Client: What surface does the binder cover? My target is a DUF6984 domain-containing protein from Parvibaculum, possibly just one domain of it.

The target sequence: MRPEEKLLIFNAARCLDGKRAGRLLSDMDCATARSELPDGSIVGFEIDGYDRPETWQQRAVPVEMEVDDEDGAEISATLYTDSNDRLLEMELIRRCGGPVVRPRWQTLRLWA

The starting minibinder: MIRASAVVTDEDGNDVVQSVTALLFDDGNGNYNIVLRIRFKEPQKGNKPYKVVLTLEDGETIEFTITDAKGKYSTFFFDLDEVLQ

A model of the two together, with the target as the first chain:
């Protein structure tokens, strides 16, 4: 798991109650990340020892995150769990469209 | 940003979708851009229509068709005004 993926999960967890935060951080420590698209805009997480039900539904963690792309475009970053509150995906969406280029992760910020 | 819910079905009404992200971004001019990203259960070939039903926070629904969904993930950008016509 890359440092930027951990950064995003950690910042999302800080905004949740202790039970949900603890679940996310525990899953992070046992997860393998896989990029699902060439531009890195979807990263799937596979948790060691967890057989995710095929009928899972994504649930957005209610923390809005934003990061700048290298060309200055704004990226909306969302962390997802499945319906069992288990770490599922991170998703990056450029607000102006187009593929993600190279996020400047030092610009990561939370919406208040 | 506004997160909407979305239901996507194929031409036969089958559930072919694992998950959908539907986001509306204010464009600064009183309109919204819609981003729709669909994760299919199986990769799609980009050769058939899908019906999309968005449900907004007030419960109002918007229906439209997409025709170019290809692969396991497919991402579309629309102006809200385009889909309302």
């Amino acid at each position: 798991m890359r440092p930027e993926e951990k950064l995003l999960i950690f910042n999302a967890a800080r905004c949740l109650d202790g039970k949900r935060a603890g679940r996310l951080l525990s899953d992070m420590d046992c997860a393998t990340a896989r990029s699902e698209l060439p531009d890195g805009s979807i990263v799937g997480f596979e948790i060691d020892g967890y057989d995710r039900p095929e009928t899972w539904q994504q649930r957005a963690v209610p923390v809005e995150m934003e990061v700048d792309d290298e060309d200055g475009a704004e990226i909306s970053a969302t962390l997802y769990t499945d319906s069992n509150d288990r770490l599922l995906e991170m998703e990056l969406i450029r607000r102006c469209g187009g593929p993600v280029v190279r996020p400047r992760w030092q610009t990561l910020r939370l919406w208040a | 940003m506004i997160r909407a819910s979305a239901v996507v079905t194929d031409e036969d009404g089958n559930d072919v979708v694992q998950s959908v992200t539907a986001l509306l971004f204010d464009d600064g001019n009183g309109n919204y851009n819609i981003v729709l990203r669909i994760r299919f259960k199986e990769p799609q070939k980009g050769n058939k229509p899908y019906k999309v039903v968005l449900t907004l926070e007030d419960g109002e629904t918007i229906e439209f068709t997409i025709t170019d969904a290809k692969g396991k993930y497919s991402t579309f950008f629309f102006d809200l005004d385009e889909v309302l016509q």

Consultant: It covers a patch of strands and neighboring loops. The target offers hydrophobic Ile42 and Ile93, acidic Glu89 and Glu91, and the hydroxyls of Thr78 and Tyr80. Every structure and outcome here is computed, with no experiment behind it. Each trial is compared with the baseline, the best design so far.

Client: Trial 1 pairs M1F and Y73L in the binder's loops. Met1 rests against target Glu64, and Tyr73 against target Glu36, Leu37 and Ile42. Is the variant predicted to outperform the baseline?

Consultant: No, it underperforms badly, with no reliable bound arrangement. A rigid ring at 1 or a smaller side chain at 73 might fit poorly, but their effects cannot be separated.

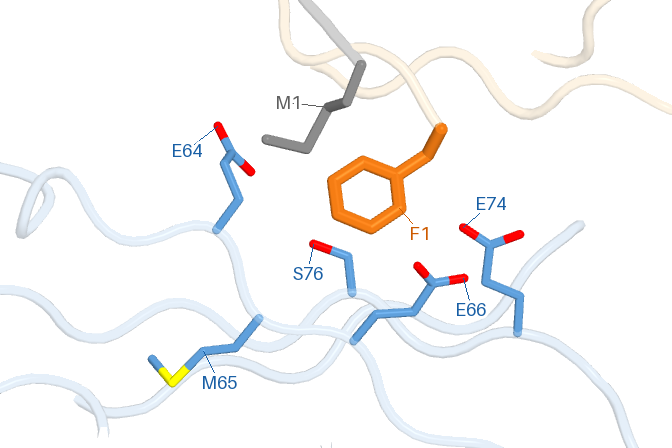
M1F near target Glu64, Glu66 and Ser76, with the old side chain gray, the new one orange and target residues blue, as in all the close-ups. Each close-up shows one of several predicted models, with close polar atoms joined by dashes; some don't hold up in repeat predictions, and the text doesn't count them.

Client: Trial 2 is R3M. On the binder's first strand, Arg3 touches target Ala60 and hydrogen-bonds to Thr78 and Tyr80. Is the modelled binder better or worse?

Consultant: Much worse. Methionine still touches Ala60 but makes neither hydrogen bond, and a new one from binder Ser19 to target Gln58 does not compensate. Those hydroxyls probably need arginine's long reach and polar tip.

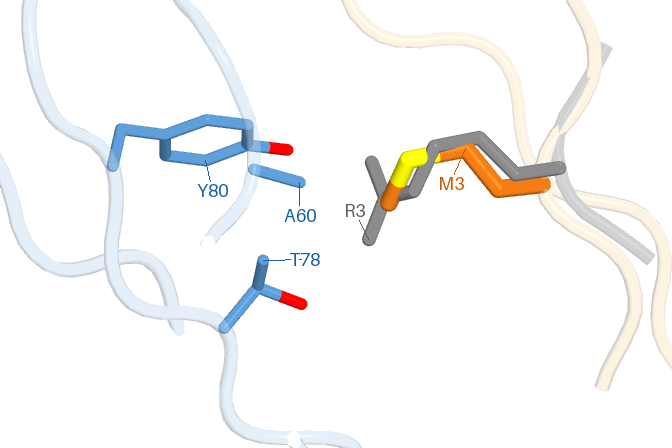
R3M with target Ala60, Thr78 and Tyr80.

Client: Trial 3 is R37F, on the binder's third strand. Arg37 forms a salt bridge with target Glu91, hydrogen-bonds to Ser41 and lies against Ile42. Does this make predicted binding less effective?

Consultant: Yes, far less, and the binder finds no convincing placement. Phenylalanine supplies neither charge nor hydrogen-bond donors, so it likely leaves Glu91 and Ser41 unsatisfied.

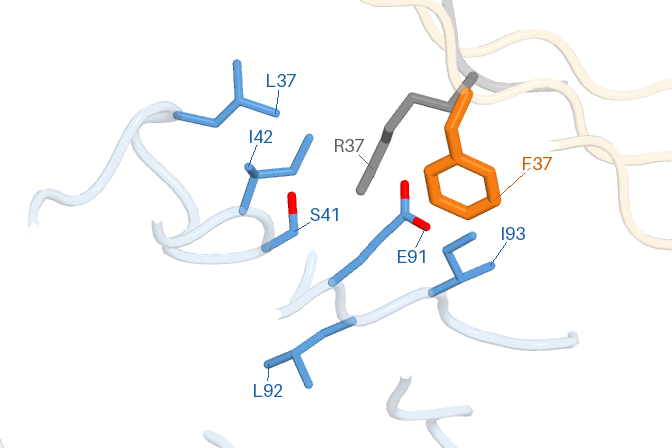
R37F, overlaid on the baseline's pose, with target Ser41, Ile42 and Glu91.

Client: Trial 4 combines S19Y, Y73I and S74P. Binder Ser19, on the second strand, touches target Gln58. Tyr73 has the contacts from trial 1, and Ser74 has no steady partner. How does predicted affinity change?

Consultant: It probably rises, and this becomes the baseline. Tyr19 reaches target Tyr80 as well as Gln58, while Ile73 keeps Leu37 and Ile42, and Pro74 makes no lasting contact. Binder Arg39 gains a salt bridge to target Glu91, though it and binder Gln18 each give up an interaction with target Trp56. Extra aromatic packing or a stiffer loop could help, but no single replacement can take the credit.

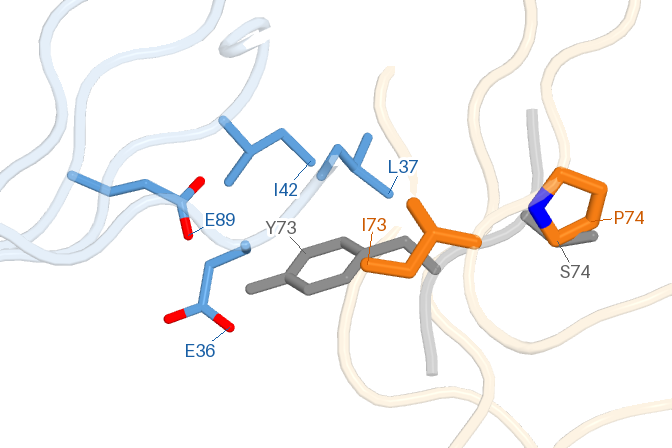
Y73I and S74P with target Glu36, Leu37, Ile42 and Glu89.

Client: Trial 5 brings F64M, in the binder's fifth strand, and Q85R, at its C-terminus. Neither old residue steadily touches the target. Is the modelled hold reduced?

Consultant: No, it becomes firmer, and both replacements join the baseline. The new residues also stay clear of the target, so contacts do not explain the gain.

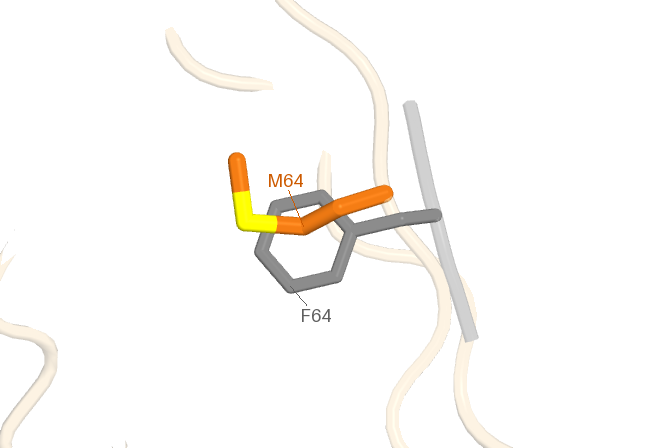
F64M, with no target residue close enough to draw.

Client: Trial 6 is R3T with Y19T. Binder Arg3 bonds to target Thr78 and Tyr80, and Tyr19 lies against Gln58 and Tyr80. Should this outperform the baseline?

Consultant: No, it is predicted to fall far short. Thr3 loses touch with the target, and Thr19 meets Trp56 and Gln58 but not Tyr80. Binder Leu23 also leaves target Ile93, and Arg39 loses its bridge to Glu91. Threonine is polar but seems too short to replace Arg3, though position 19 may share the blame.

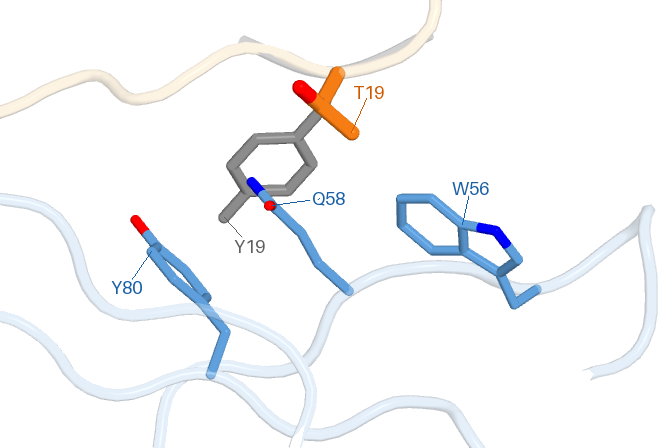
Y19T with target Trp56, Gln58 and Tyr80.

Client: Trial 7 makes R37Y, R39K and F77Y. Binder Arg37 pairs with target Glu91, Arg39 with Glu89 and Glu91, and Phe77 sits against Gly97. Better or worse in the prediction?

Consultant: Far worse, without a dependable docking position. Losing the charge at 37 is a plausible cause, given R37F. The two milder replacements cannot be judged separately.

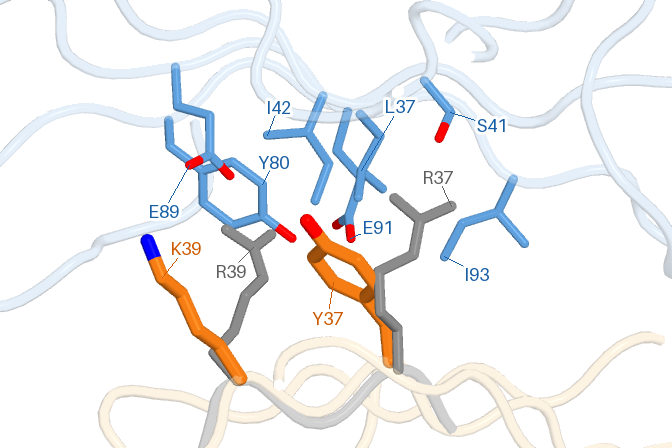
R37Y and R39K, overlaid on the baseline's pose, with target Ser41, Glu89 and Glu91.

Client: Trial 8 has M1A, R37K and I73V. Binder Met1 touches target Glu64, Arg37 engages Ser41 and Glu91, and Ile73 touches Ile42. Is binding expected to be less effective?

Consultant: Yes, much less, and no trustworthy complex emerges. Lysine keeps the charge but lacks arginine's broad, flat tip, which may be needed to span Ser41 and Glu91. The smaller residues at 1 and 73 could also cost packing.

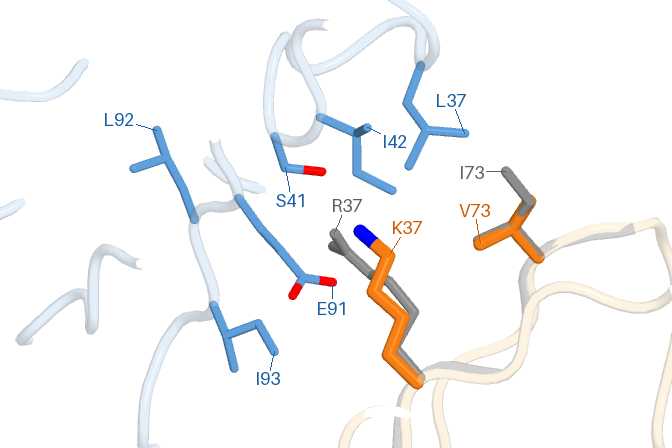
R37K and I73V, overlaid on the baseline's pose, with target Ser41, Ile42 and Glu91.

Client: Trial 9 is T21V with I73D. On the binder's second strand, Thr21 hydrogen-bonds to target Tyr80 and Glu91 and touches Ile93. Ile73 leans on target Ile42. What happens to predicted affinity?

Consultant: It probably drops sharply, and the binder's position becomes uncertain. Valine has threonine's shape without its hydroxyl, while aspartate brings charge to a hydrophobic spot. Either could be responsible.

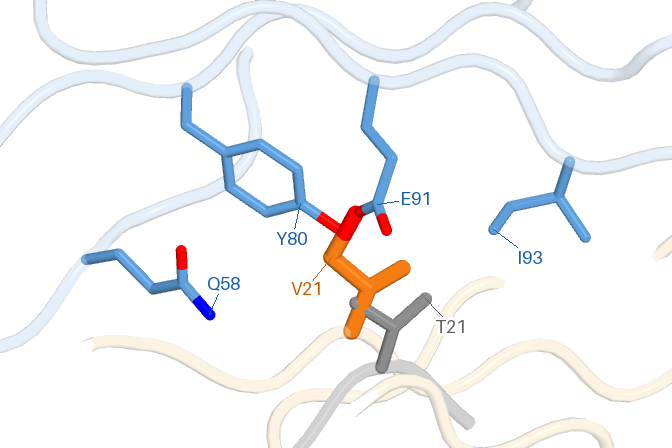
T21V with target Gln58, Tyr80, Glu91 and Ile93.

Client: Trial 10 pairs M1E and Y19M. Binder Met1 rests on target Glu64, and Tyr19 on Gln58 and Tyr80. Does the computed hold weaken?

Consultant: Yes, greatly. Glu1 forms a salt bridge with target Arg95 but sits near the like charge of Glu64. Met19 keeps tyrosine's partners. Binder Leu23 and Phe25 both come off target Ile93, and Arg37 trades a backbone hydrogen bond with target Ser41 for one with Leu92. Repulsion and lost packing may outweigh the new bridge.

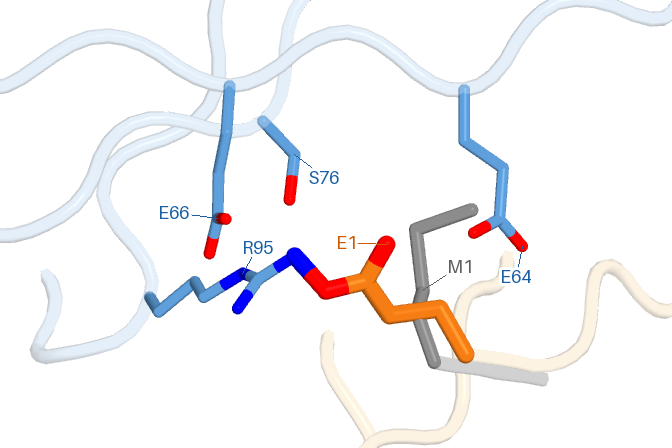
M1E with target Glu64, Glu66, Ser76 and Arg95.

Client: Trial 11 combines R3H, Y19N and I73E. Binder Arg3 and Tyr19 both meet target Tyr80, and Ile73 meets Ile42. Is it predicted to beat the baseline?

Consultant: No, it does far worse, with no credible binding mode. Histidine lacks arginine's reach, asparagine offers little packing surface, and glutamate suits a hydrophobic neighbor poorly. All may contribute.

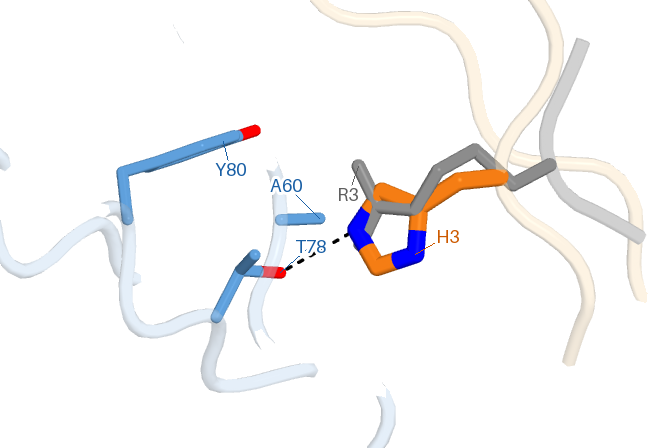
R3H with target Ala60, Thr78 and Tyr80.

Client: Trial 12 is R37T with I73L. Binder Arg37 bonds to target Ser41 and Glu91, and both old residues touch Ile42. Does the model give a better or a worse binder?

Consultant: A much worse one, which it cannot place reliably. Leucine preserves the hydrophobic character at 73, so I suspect the short, uncharged Thr37. However, Leu73 also appears in trial 1 and cannot be cleared.

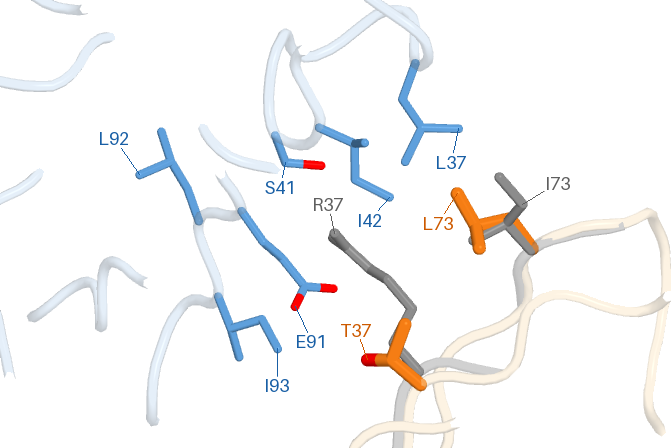
R37T and I73L, overlaid on the baseline's pose, with target Ser41, Ile42 and Glu91.

Client: Trial 13 is R39L alone. From the binder's third strand, Arg39 forms salt bridges with target Glu89 and Glu91. Is predicted binding less effective?

Consultant: Yes, by a wide margin. Leu39 has no steady partner, and binder Tyr19 leaves target Tyr80 and hydrogen-bonds to Glu89. The acidic pair apparently needs a positive charge that leucine cannot provide.

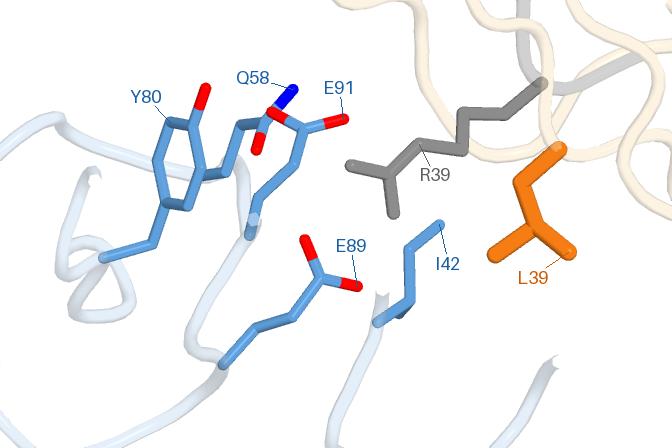
R39L with target Tyr80, Glu89 and Glu91.

Client: Trial 14 is L23Q. Leu23, on the binder's second strand, packs against target Ile93. How does modelled affinity respond?

Consultant: It probably falls a long way. Gln23 hydrogen-bonds to target Ser76 instead of covering Ile93, and binder Arg3 loses its bond to Tyr80. A new polar contact seems a poor exchange for hydrophobic packing here.

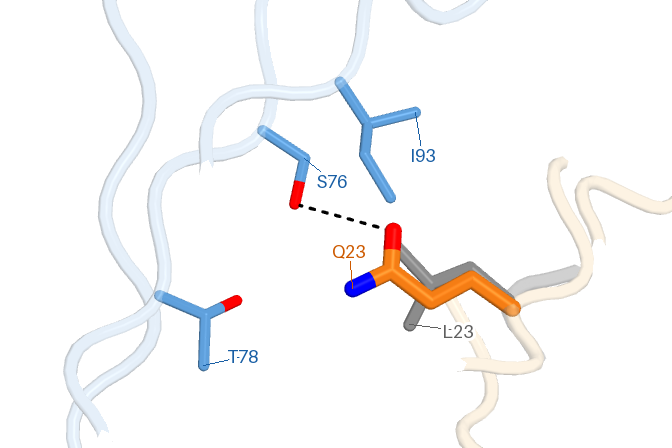
L23Q with target Ser76, Thr78 and Ile93.

Client: Trial 15 makes R3V, Y19A and R37H. Binder Arg3 bonds to target Thr78 and Tyr80, Tyr19 lies on Gln58 and Tyr80, and Arg37 bonds to Ser41 and Glu91. Is the expected hold reduced?

Consultant: Yes, severely, and no clear bound position remains. Every side chain gets shorter, and histidine is mostly uncharged. Changing either arginine alone is already costly, so their combined loss likely matters.

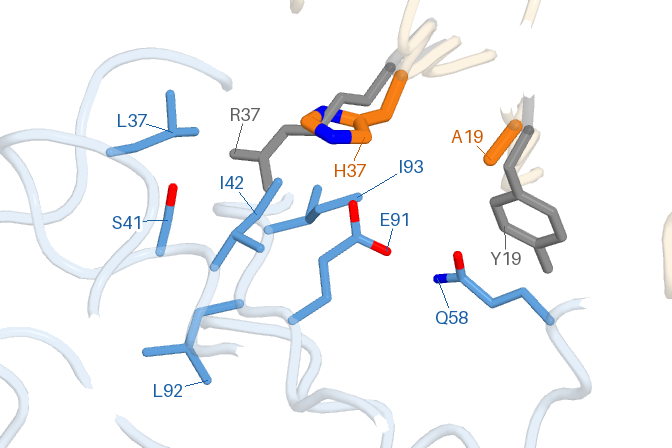
R37H and Y19A, overlaid on the baseline's pose, with target Ser41, Gln58 and Glu91.

Client: Trial 16 is T75D. Thr75, on the binder's sixth strand, has no lasting contact with the target. Is this variant predicted to outperform the baseline?

Consultant: Yes, it does, and it becomes the new baseline. Asp75 has no steady target partner either, but binder Arg37 now also packs against target Ile93. The aspartate might help position that arginine, though the contacts do not establish this.

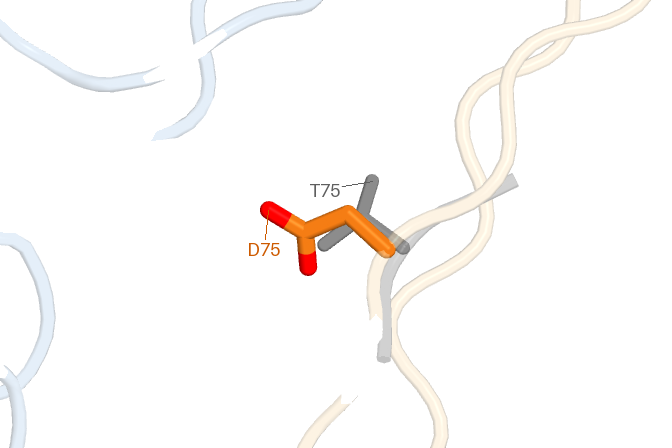
T75D, with no target residue near enough to show.

Client: Trial 17 is F25L. On the binder's second strand, Phe25 lies across target Ser76, Ile93 and Arg95. Better or worse, as modelled?

Consultant: Much worse. Leu25 keeps only Arg95, and binder Arg37 loses its packing on Ile93. Leucine is hydrophobic too, but seems too small to cover what the ring does.

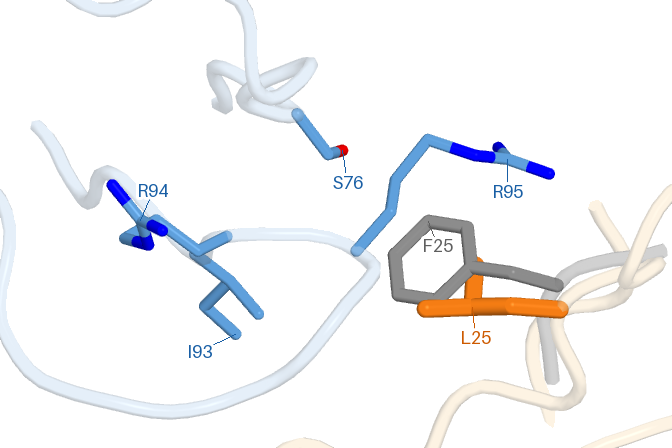
F25L with target Ser76, Ile93, Arg94 and Arg95.

Client: Which design comes out best overall?

Consultant: The one from trial 16, carrying S19Y, F64M, Y73I, S74P, T75D and Q85R. It has a confidently modelled interface and is predicted to bind far better than the start.

Its sequence: MIRASAVVTDEDGNDVVQYVTALLFDDGNGNYNIVLRIRFKEPQKGNKPYKVVLTLEDGETIEMTITDAKGKIPDFFFDLDEVLR

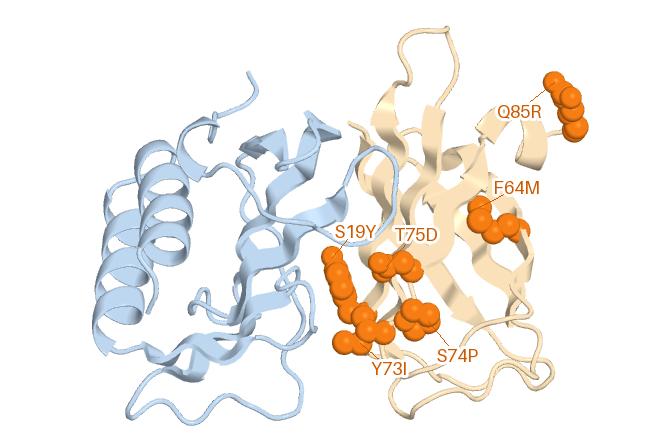
The final complex, with the target pale blue, the binder pale orange and side chains that differ from the start as orange spheres.

Client: So what does this target want from a binder?

Consultant: The predictions favor three binder arginines: Arg3 for target Thr78 and Tyr80, Arg37 for Ser41 and Glu91, and Arg39 for Glu89 and Glu91. Beside them, they favor hydrophobic cover over target Ile93, from leucine at binder position 23 and a large aromatic ring at 25. Single replacements support each of these.

Combined replacements give weaker support for a hydroxyl at binder position 21, tyrosine at 19 against target Gln58 and Tyr80, and isoleucine at 73 against Leu37 and Ile42. Positions without direct contact also deserve attention, as Asp75 shows.

The predictions argue against shortening or neutralizing the arginines, making position 23 polar or shrinking position 25. More tentatively, they disfavor acidic side chains beside target Glu64 or Ile42. A new hydrogen bond or salt bridge does not appear to pay when it costs the packing on Ile93.